Designing a minibinder against dihydrofolate reductase

How can a small protein grip a surface that mixes charged and oily side chains? The target here is dihydrofolate reductase from Candidatus Yonathbacteria. Its site includes an exposed strand, I83 to H85, and a helix on which hydrophobic M90 and I94 sit among charged D89, E93 and K96. A binder must cover the oily parts without burying charges that have no partner. All structures and binding effects described here come from computation, not from measurement.

Target sequence: MSLNIIAAAGKGNYVIWVNGDLPWPKLPSDMKNFRNLTIGHPVVMGRKTWDSLLEEYRPLPGRENIVLTRNTSSVKINKGQVIVHKNIDMILEIAKTEEVFVIGGAEIYKLFMPHTSTIYLTFVWGDFQGDTCFPPIYMSDWLLKSKEYCSKGGDPHILTFCKFIRRAKPPCNVGSTY

Starting binder, 77 residues: MEIEERRRGDLVIFRARVGDRTFFFYFSRDERLPNTYTVGIRRITPRGVKSRSLPGVRVPERDLRRFVEEIVRELLR

Predicted complex (target, then binder):
């Protein structure tokens, strides 16, 4: 079983947030892709990402929600059940026997990147400004396994769905970011 | 019921099995208060995993197994 990261980022500059919100409007195809990949699996997020979920989608339905924070009392739970925990080792233990999805934000992505086997990254085409970016994906560490363009899904932007898998060992002649 | 204890760093883990049901307990120590834990609880059910957290649980380390047994019995009622 494995630990997976799933995110959407601006194509080219990797921006993921501006002022605590997404840089782009709703992306139906990305929302569908996210749900299809994560449904039935544990999802792990930081406090800021938890707070950013619309109240009717907090917790995310059909998925076990886990909020990782050192200040566990600061997480407000209005409905449903959620694990609030501070110890990353809990997540790593679950990932031994289950598919776990890390869904953000930036500090949580960085924290779990060394433990991650697969990155599902949606690139959103456009010119977006932001204050927070997804960590660099070094091609010496990651193999692009699949890439799918989406231009007819009712989205206001072209999307590219990418799947990266961690390399067993670095290739000799790849040393740049994707 | 069958209860297995494991440790990973400062995390104490219990797996309790009762019939076809499995419970996981994850005890994270408070950094400042002795015998105090944040506890993650996962219950494996046919419909999926139900989970919750218990903050500020005060239990001596020698009593963690008994605490797990008591909570499992309450959850099975």
């Amino acid at each position: 079983m494995s630990l997976n990261i799933i995110a959407a980022a601006g194509k080219g500059n990797y921006v993921i947030w501006v002022n605590g919100d997404l840089p782009w409007p709703k992306l139906p195809s990305d929302m569908k892709n996210f749900r299809n990949l994560t449904i039935g699996h544990p999802v792990v997020m930081g406090r800021k990402t938890w707070d950013s979920l619309l109240e009717e989608y907090r917790p995310l339905p059909g998925r076990e929600n886990i909020v990782l924070t050192r200040n566990t009392s600061s997480v407000k739970i209005n409905k449903g059940q959620v694990i609030v925990h501070k110890n990353i080792d809990m997540i790593l233990e679950i990932a031994k026997t289950e598919e776990v999805f890390v869904i953000g934000g930036a500090e949580i992505y960085k924290l779990f990147m060394p433990h991650t086997s697969t990155i599902y990254l949606t690139f959103v085409w456009g010119d977006f400004q932001g204050d927070t970016c997804f960590p660099p994906i070094y091609m010496s560490d990651w193999l692009l396994k699949s890439k799918e363009y989406c231009s007819k899904g009712g989205d206001p932007h072209i999307l590219t769905f990418c799947k990266f898998i961690r390399r067993a060992k670095p290739p000799c002649n790849v040393g740049s970011t994707y | 019921m069958e209860i297995e204890e494991r440790r990973r760093g400062d995390l104490v883990i219990f797996r309790a099995r009762v019939g076809d049901r499995t419970f996981f307990f994850y005890f994270s120590r408070d950094e400042r208060l002795p015998n105090t834990y944040t506890v993650g609880i996962r219950r494996i059910t046919p419909r999926g995993v139900k989970s919750r957290s218990l903050p500020g649980v005060r239990v001596p380390e020698r009593d963690l197994r008994r605490f797990v047994e008591e909570i499992v019995r309450e959850l099975l009622r």

Each variant is made from the incumbent, the best design so far, and compared with it. Every swap is in the binder.

What does R43→Q do on the fourth strand, where the arginine has no steady contact with the target? Predicted affinity is higher, and this variant becomes the incumbent. The glutamine makes no steady contact either, so the interface offers no explanation.

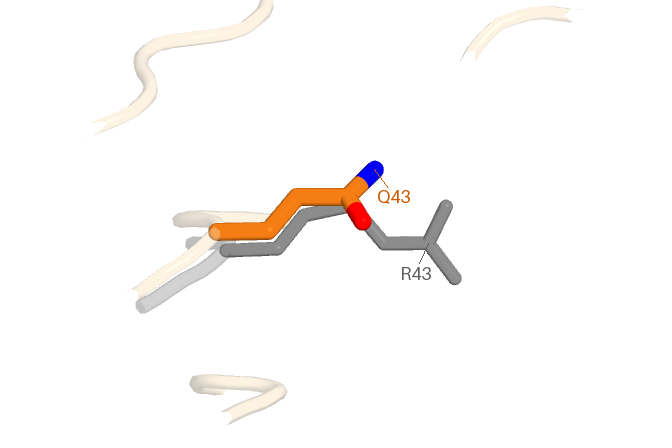
R43→Q, with no target residue near enough to draw; close-ups show old side chains in gray, new ones in orange and target residues in blue. These views use one predicted model apiece and draw its polar contacts as dashes; the discussion ignores those that don't recur across predictions.

What happens with R32→K, I44→F, R52→Q and P55→D together? Of the old residues only R52, on the fifth strand, reaches the target, brushing Q81, V82 and I83. The set is predicted to stabilize the complex and is carried forward. D55 hydrogen-bonds to target T72, and binder S53 now packs against target I83. F44 grazes target E98, Q52 still brushes V82 and I83, and K32 stays clear. Replacing proline may let the strand settle better, though no swap can be credited alone.

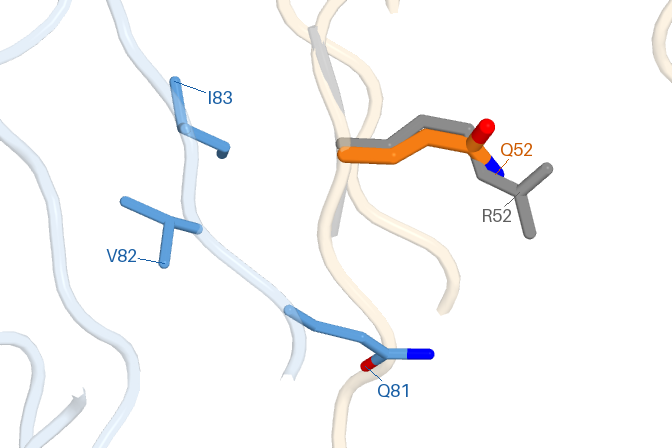
R52→Q beside target Q81, V82 and I83.

How do L11→D, Y26→F and R42→E fare? L11 packs against target N87, D89 and M90, and Y26 also rests on M90. R42 lies across target I83 and I94 and forms salt bridges with E64 and E98. Predicted affinity is much lower. The binder is modelled in a different pose, with D11 pairing with target K152, F26 lying against Y149 and I158, and E42 pairing with K11 and K147. Putting acids beside an already acidic surface probably disfavors the original pose, and the new salt bridges do not compensate.

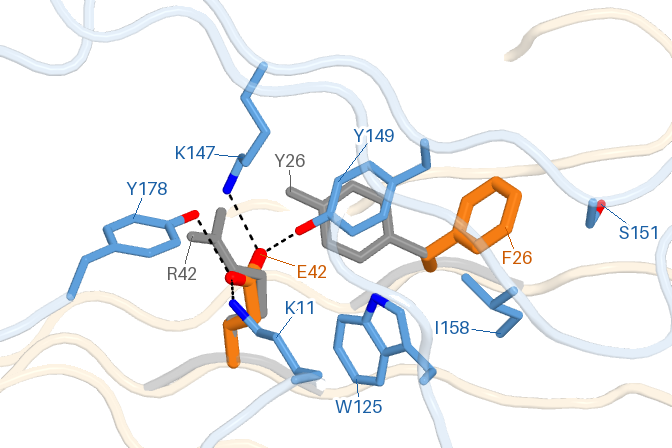
R42→E and Y26→F overlaid near target K11, W125, K147, Y149 and I158.

What about R8→T, S28→M, V39→D and D55→E? R8 packs along target D89, L92 and E93, forming salt bridges with the acids but lying near the like charge of K96. S28 hydrogen-bonds to target H85, V39 grazes that histidine, and D55 bonds to target T72. These swaps are expected to hurt badly, and no reliable binding pose emerges. Threonine cannot form salt bridges, and aspartate suits a strand poorly, but the cause cannot be isolated.

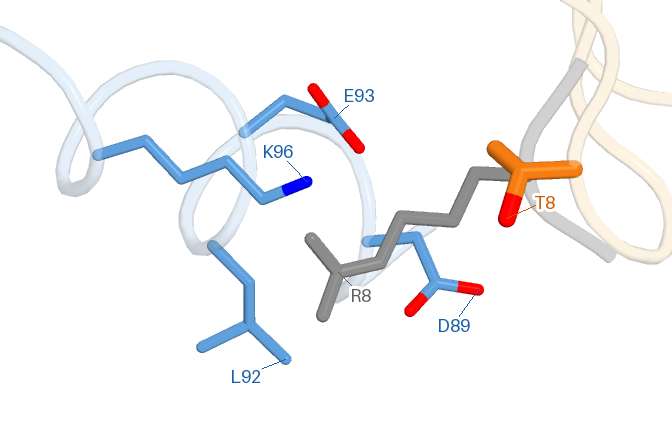
R8→T overlaid beside target D89, L92, E93 and K96.

Where do R8→K, S51→D, Q52→R and D55→Y lead? R8 pairs with the target's helix acids, Q52 brushes its strand, and D55 bonds to its T72. S51 hydrogen-bonds to target E64, packs against I83 and makes a backbone bond to Q81. The combination is predicted to destabilize the complex severely, leaving its arrangement uncertain. One suspect is D51, which would set a negative charge against target E64 in place of a hydrogen-bond donor.

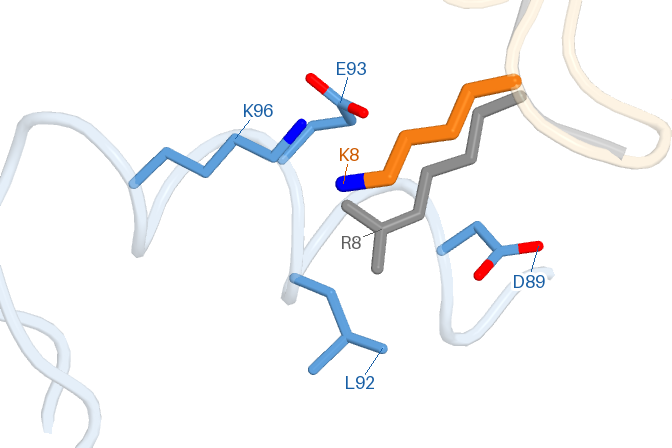
R8→K overlaid near target D89, L92, E93 and K96.

What if R8→K comes with R29→P and E70→R? R8 bridges to target D89 and E93, R29 lightly touches target K86, and E70, in the binder's helix, has no steady contact. This combination is expected to help, and it becomes the incumbent. K8 packs against target D89 and E93 but keeps a salt bridge only with E93, while binder L11 loses contact with target N87. P29 still grazes K86, and the new arginine stays clear. The contacts do not explain the gain, though removing a positive charge near K86 or stiffening the backbone could contribute. Lysine is evidently acceptable at position 8, which points to the other swaps in the previous variant.

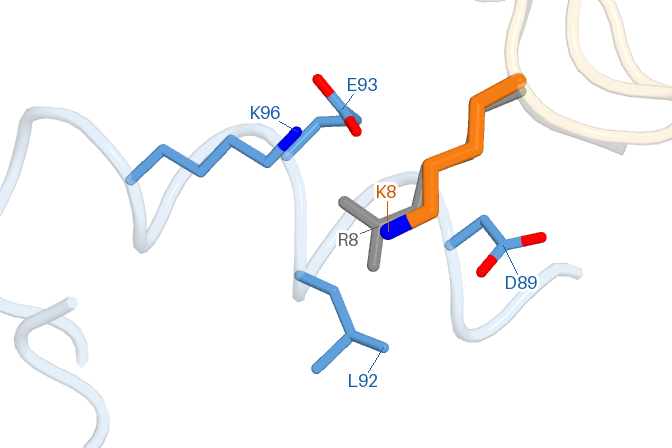
R8→K with target D89, L92, E93 and K96.

Does I3→V matter, at a first-strand position with no steady target contact? Predicted affinity is essentially unchanged, so I3 stays. Valine also makes no steady contact, and both branched side chains suit a strand.

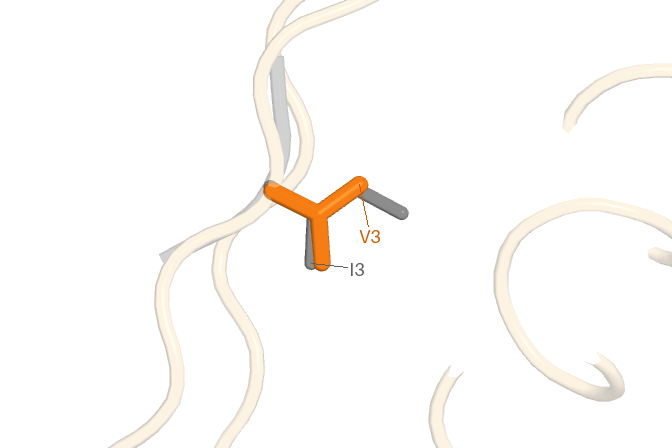
I3→V, with no target residue close enough to show.

What does I41→Y do on the fourth strand, where isoleucine only skims target I83? Predicted affinity is far lower. Tyrosine skims I83 too, but binder E31 loses its salt bridge with target R70. So distant a change suggests that the bulky ring disturbs the binder's own packing, although the contacts cannot establish that.

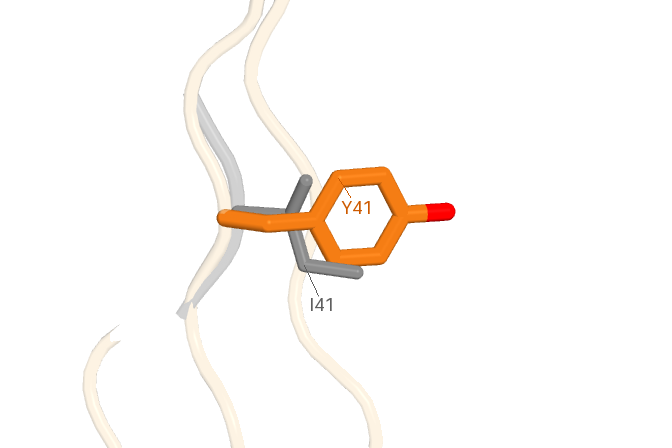
I41→Y, with no target residue within drawing range.

How does the binder respond to L11→H, G40→S, F44→N and S53→Y? L11 packs against target D89 and M90, G40 lies just within reach of I83, H85 and M90, and F44 grazes E98. S53 sits against target I83 and V84 and hydrogen-bonds to the V84 backbone. The swaps are predicted to destabilize the complex greatly, and the model finds no convincing placement. Larger side chains at 40 and 53 may crowd the target strand, while histidine may cover M90 less well than leucine.

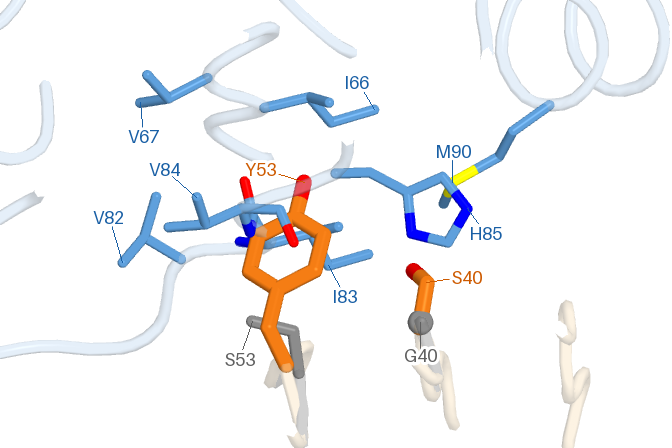
S53→Y and G40→S overlaid near target V82, I83, V84, H85 and M90.

What comes of I3→V with D10→T and F67→W, in a strand, a loop and the helix? None of the old residues steadily touches the target. The set is expected to make little difference and is not kept. T10 gains a glancing contact with target N87, and the others remain out of contact.

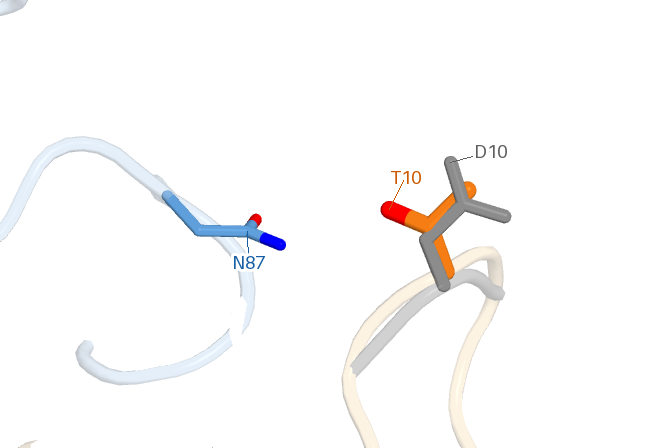
D10→T beside target N87.

Does R77→Q register, at the binder's end and without steady target contact? Predicted affinity stays about level, and the incumbent stands. Glutamine makes no contact either, so shedding an arginine away from the interface is no general recipe.

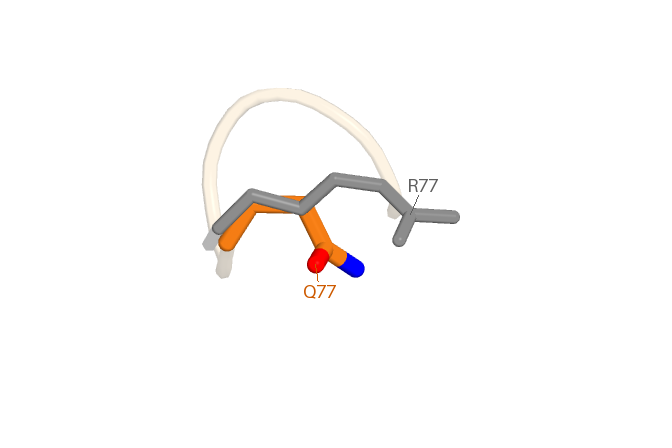
R77→Q, with no target residue near enough to appear.

What does I13→L do on the second strand, where isoleucine packs against target E93? Predicted affinity is lower. Leucine only grazes E93, and binder L11 loses its packing against target M90. The side chains are isomers, so shape is the likely issue: isoleucine branches nearer the backbone and seems to fill this space better.

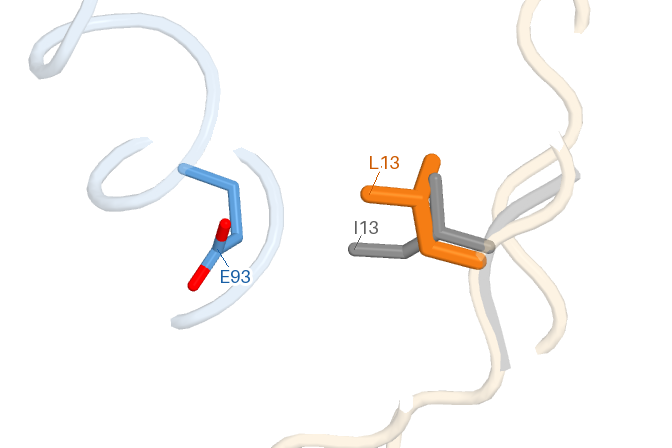
I13→L beside target E93.

And I13→K, which puts a positive charge where isoleucine rests on target E93? This swap is expected to hurt a great deal. Lysine makes only slight contact with E93 and forms no salt bridge. Binder R6 also loses its bridge to that glutamate, and binder K8 stops packing against target D89 and E93. As with leucine, the fit of isoleucine seems to be missed, and another positive charge may unsettle R6 and K8.

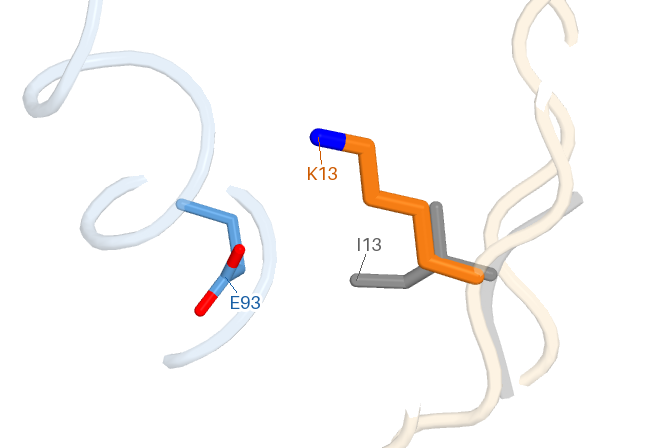
I13→K next to target E93.

What follows from Q52→G, where glutamine brushes target V82 and I83? The predicted effect is about neutral, and Q52 is retained. Glycine keeps the same light contacts, suggesting that they come mostly from the backbone.

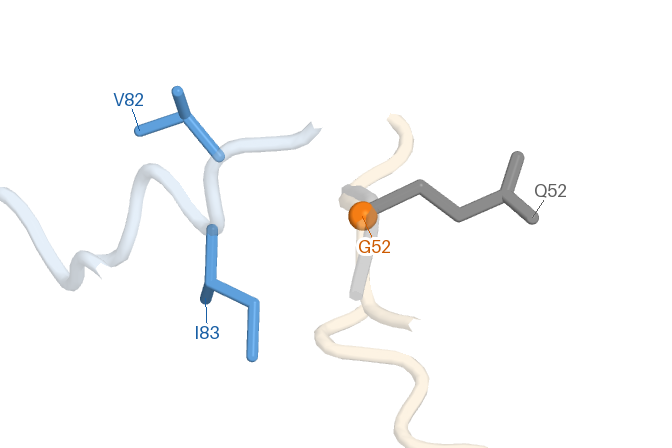
Q52→G alongside target V82 and I83.

How do S28→D, D30→N and T38→R play out? S28 and T38 both pack against target H85, with S28 also hydrogen-bonding to it, and D30 grazes K86. Predicted affinity is sharply lower. D28 forms a salt bridge with target K86 and a hydrogen bond with N87, R38 reaches T72 and V84, and N30 loses contact. Binder E31 and F44 gain contacts as well. However, the hydrogen bond to H85 disappears, as do the contacts of binder K8 packing on target E93, S53 on I83 and D55 bonding to T72. The new interactions seem to displace a better-fitting arrangement.

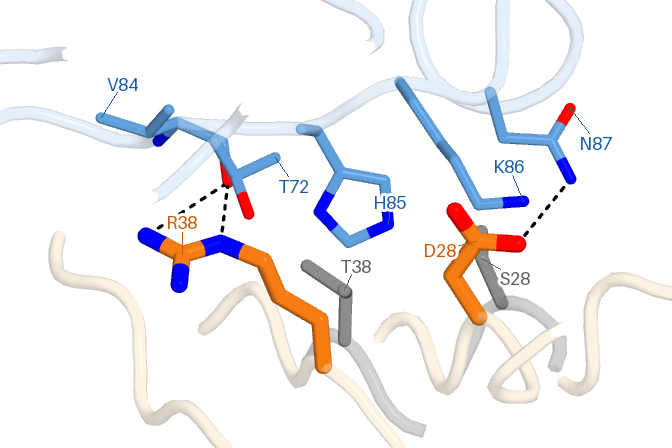
S28→D and T38→R among target T72, V84, H85, K86 and N87.

What is the effect of D30→L, Q52→P, S53→A and D55→Q? D30 and Q52 make only light contacts, while S53 bonds to the target's V84 backbone and D55 to its T72. The set is predicted to destabilize the complex strongly, and no dependable pose results. Proline could distort the fifth strand and alanine lacks serine's hydroxyl, but their effects cannot be separated.

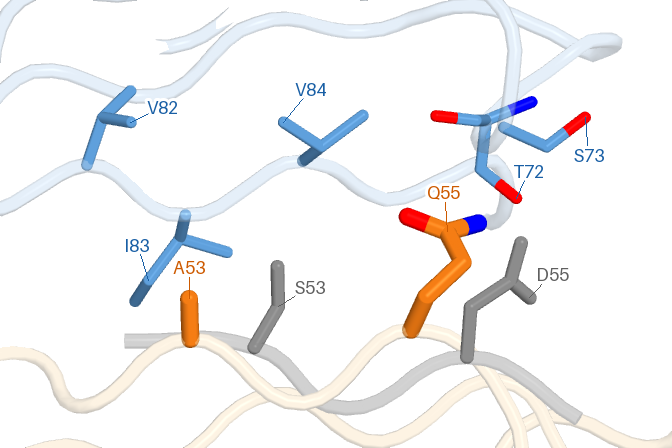
D55→Q and S53→A overlaid near target T72, S73, V82, I83 and V84.

What about K8→E, Y26→W, S51→K and Q52→M? K8 pairs with target E93, Y26 covers M90, S51 bonds to E64 and Q81, and Q52 brushes V82 and I83. These swaps are expected to hurt heavily, and the binder's position becomes uncertain. E8 would face the target's helix acids, while the larger residues at 26 and 51 may not fit.

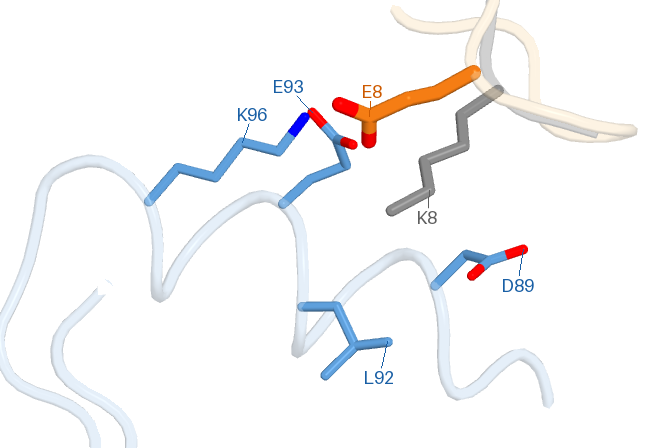
K8→E overlaid beside target D89, L92, E93 and K96.

What does D30→E do, lengthening a loop acid that grazes target K86? Predicted affinity hardly moves, and the swap is not adopted. E30 forms a salt bridge with K86, but binder E31 loses its own with target R70, so the changes may cancel.

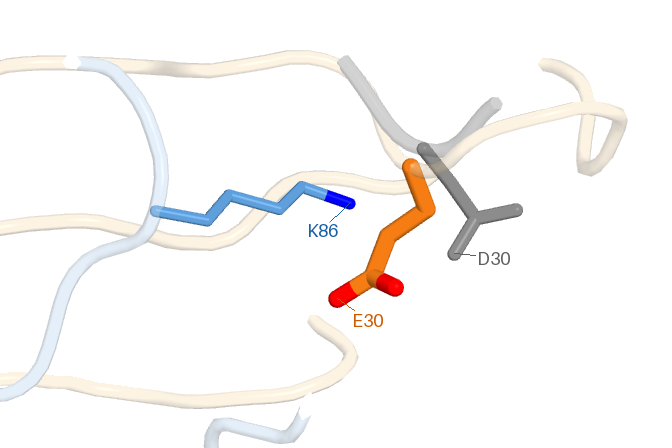
D30→E beside target K86.

The best design overall carries R8→K, R29→P, R32→K, R43→Q, I44→F, R52→Q, P55→D and E70→R. Its predicted affinity is much higher than that of the start, and its interface is modelled with confidence.

Final binder: MEIEERRKGDLVIFRARVGDRTFFFYFSPDEKLPNTYTVGIRQFTPRGVKSQSLDGVRVPERDLRRFVERIVRELLR

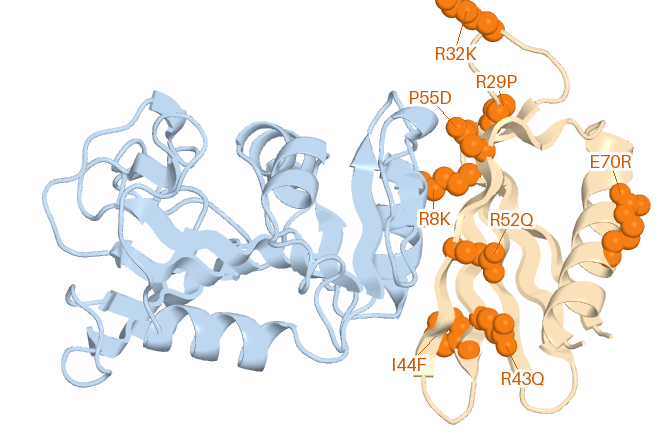
The final complex, with the target in pale blue, the binder in pale orange and side chains that differ from the start as orange spheres.

Against the target's helix, the predictions favor positive side chains at binder positions 6 and 8 to pair with E93, isoleucine at 13 to pack against it, and L11 and Y26 to cover M90. Binder R42 suits its mixed surroundings, laying its long chain over target I83 and I94 while its charge meets E64 and E98. Along the target's strand, the favored binder residues are small: S51 and S53 supply hydrogen bonds, S28 and T38 meet target H85, and G40 leaves room. At the rim, binder E31 and D55 pair with target R70 and T72.

The predictions most directly disfavor leucine or lysine at binder position 13 and tyrosine at 41. Less certainly, since these swaps came in groups, they argue against acids at 8, 11, 42 and 51, and against bulk or proline where the binder meets the target's strand. They also give no reason to add a salt bridge at the cost of contacts already in place.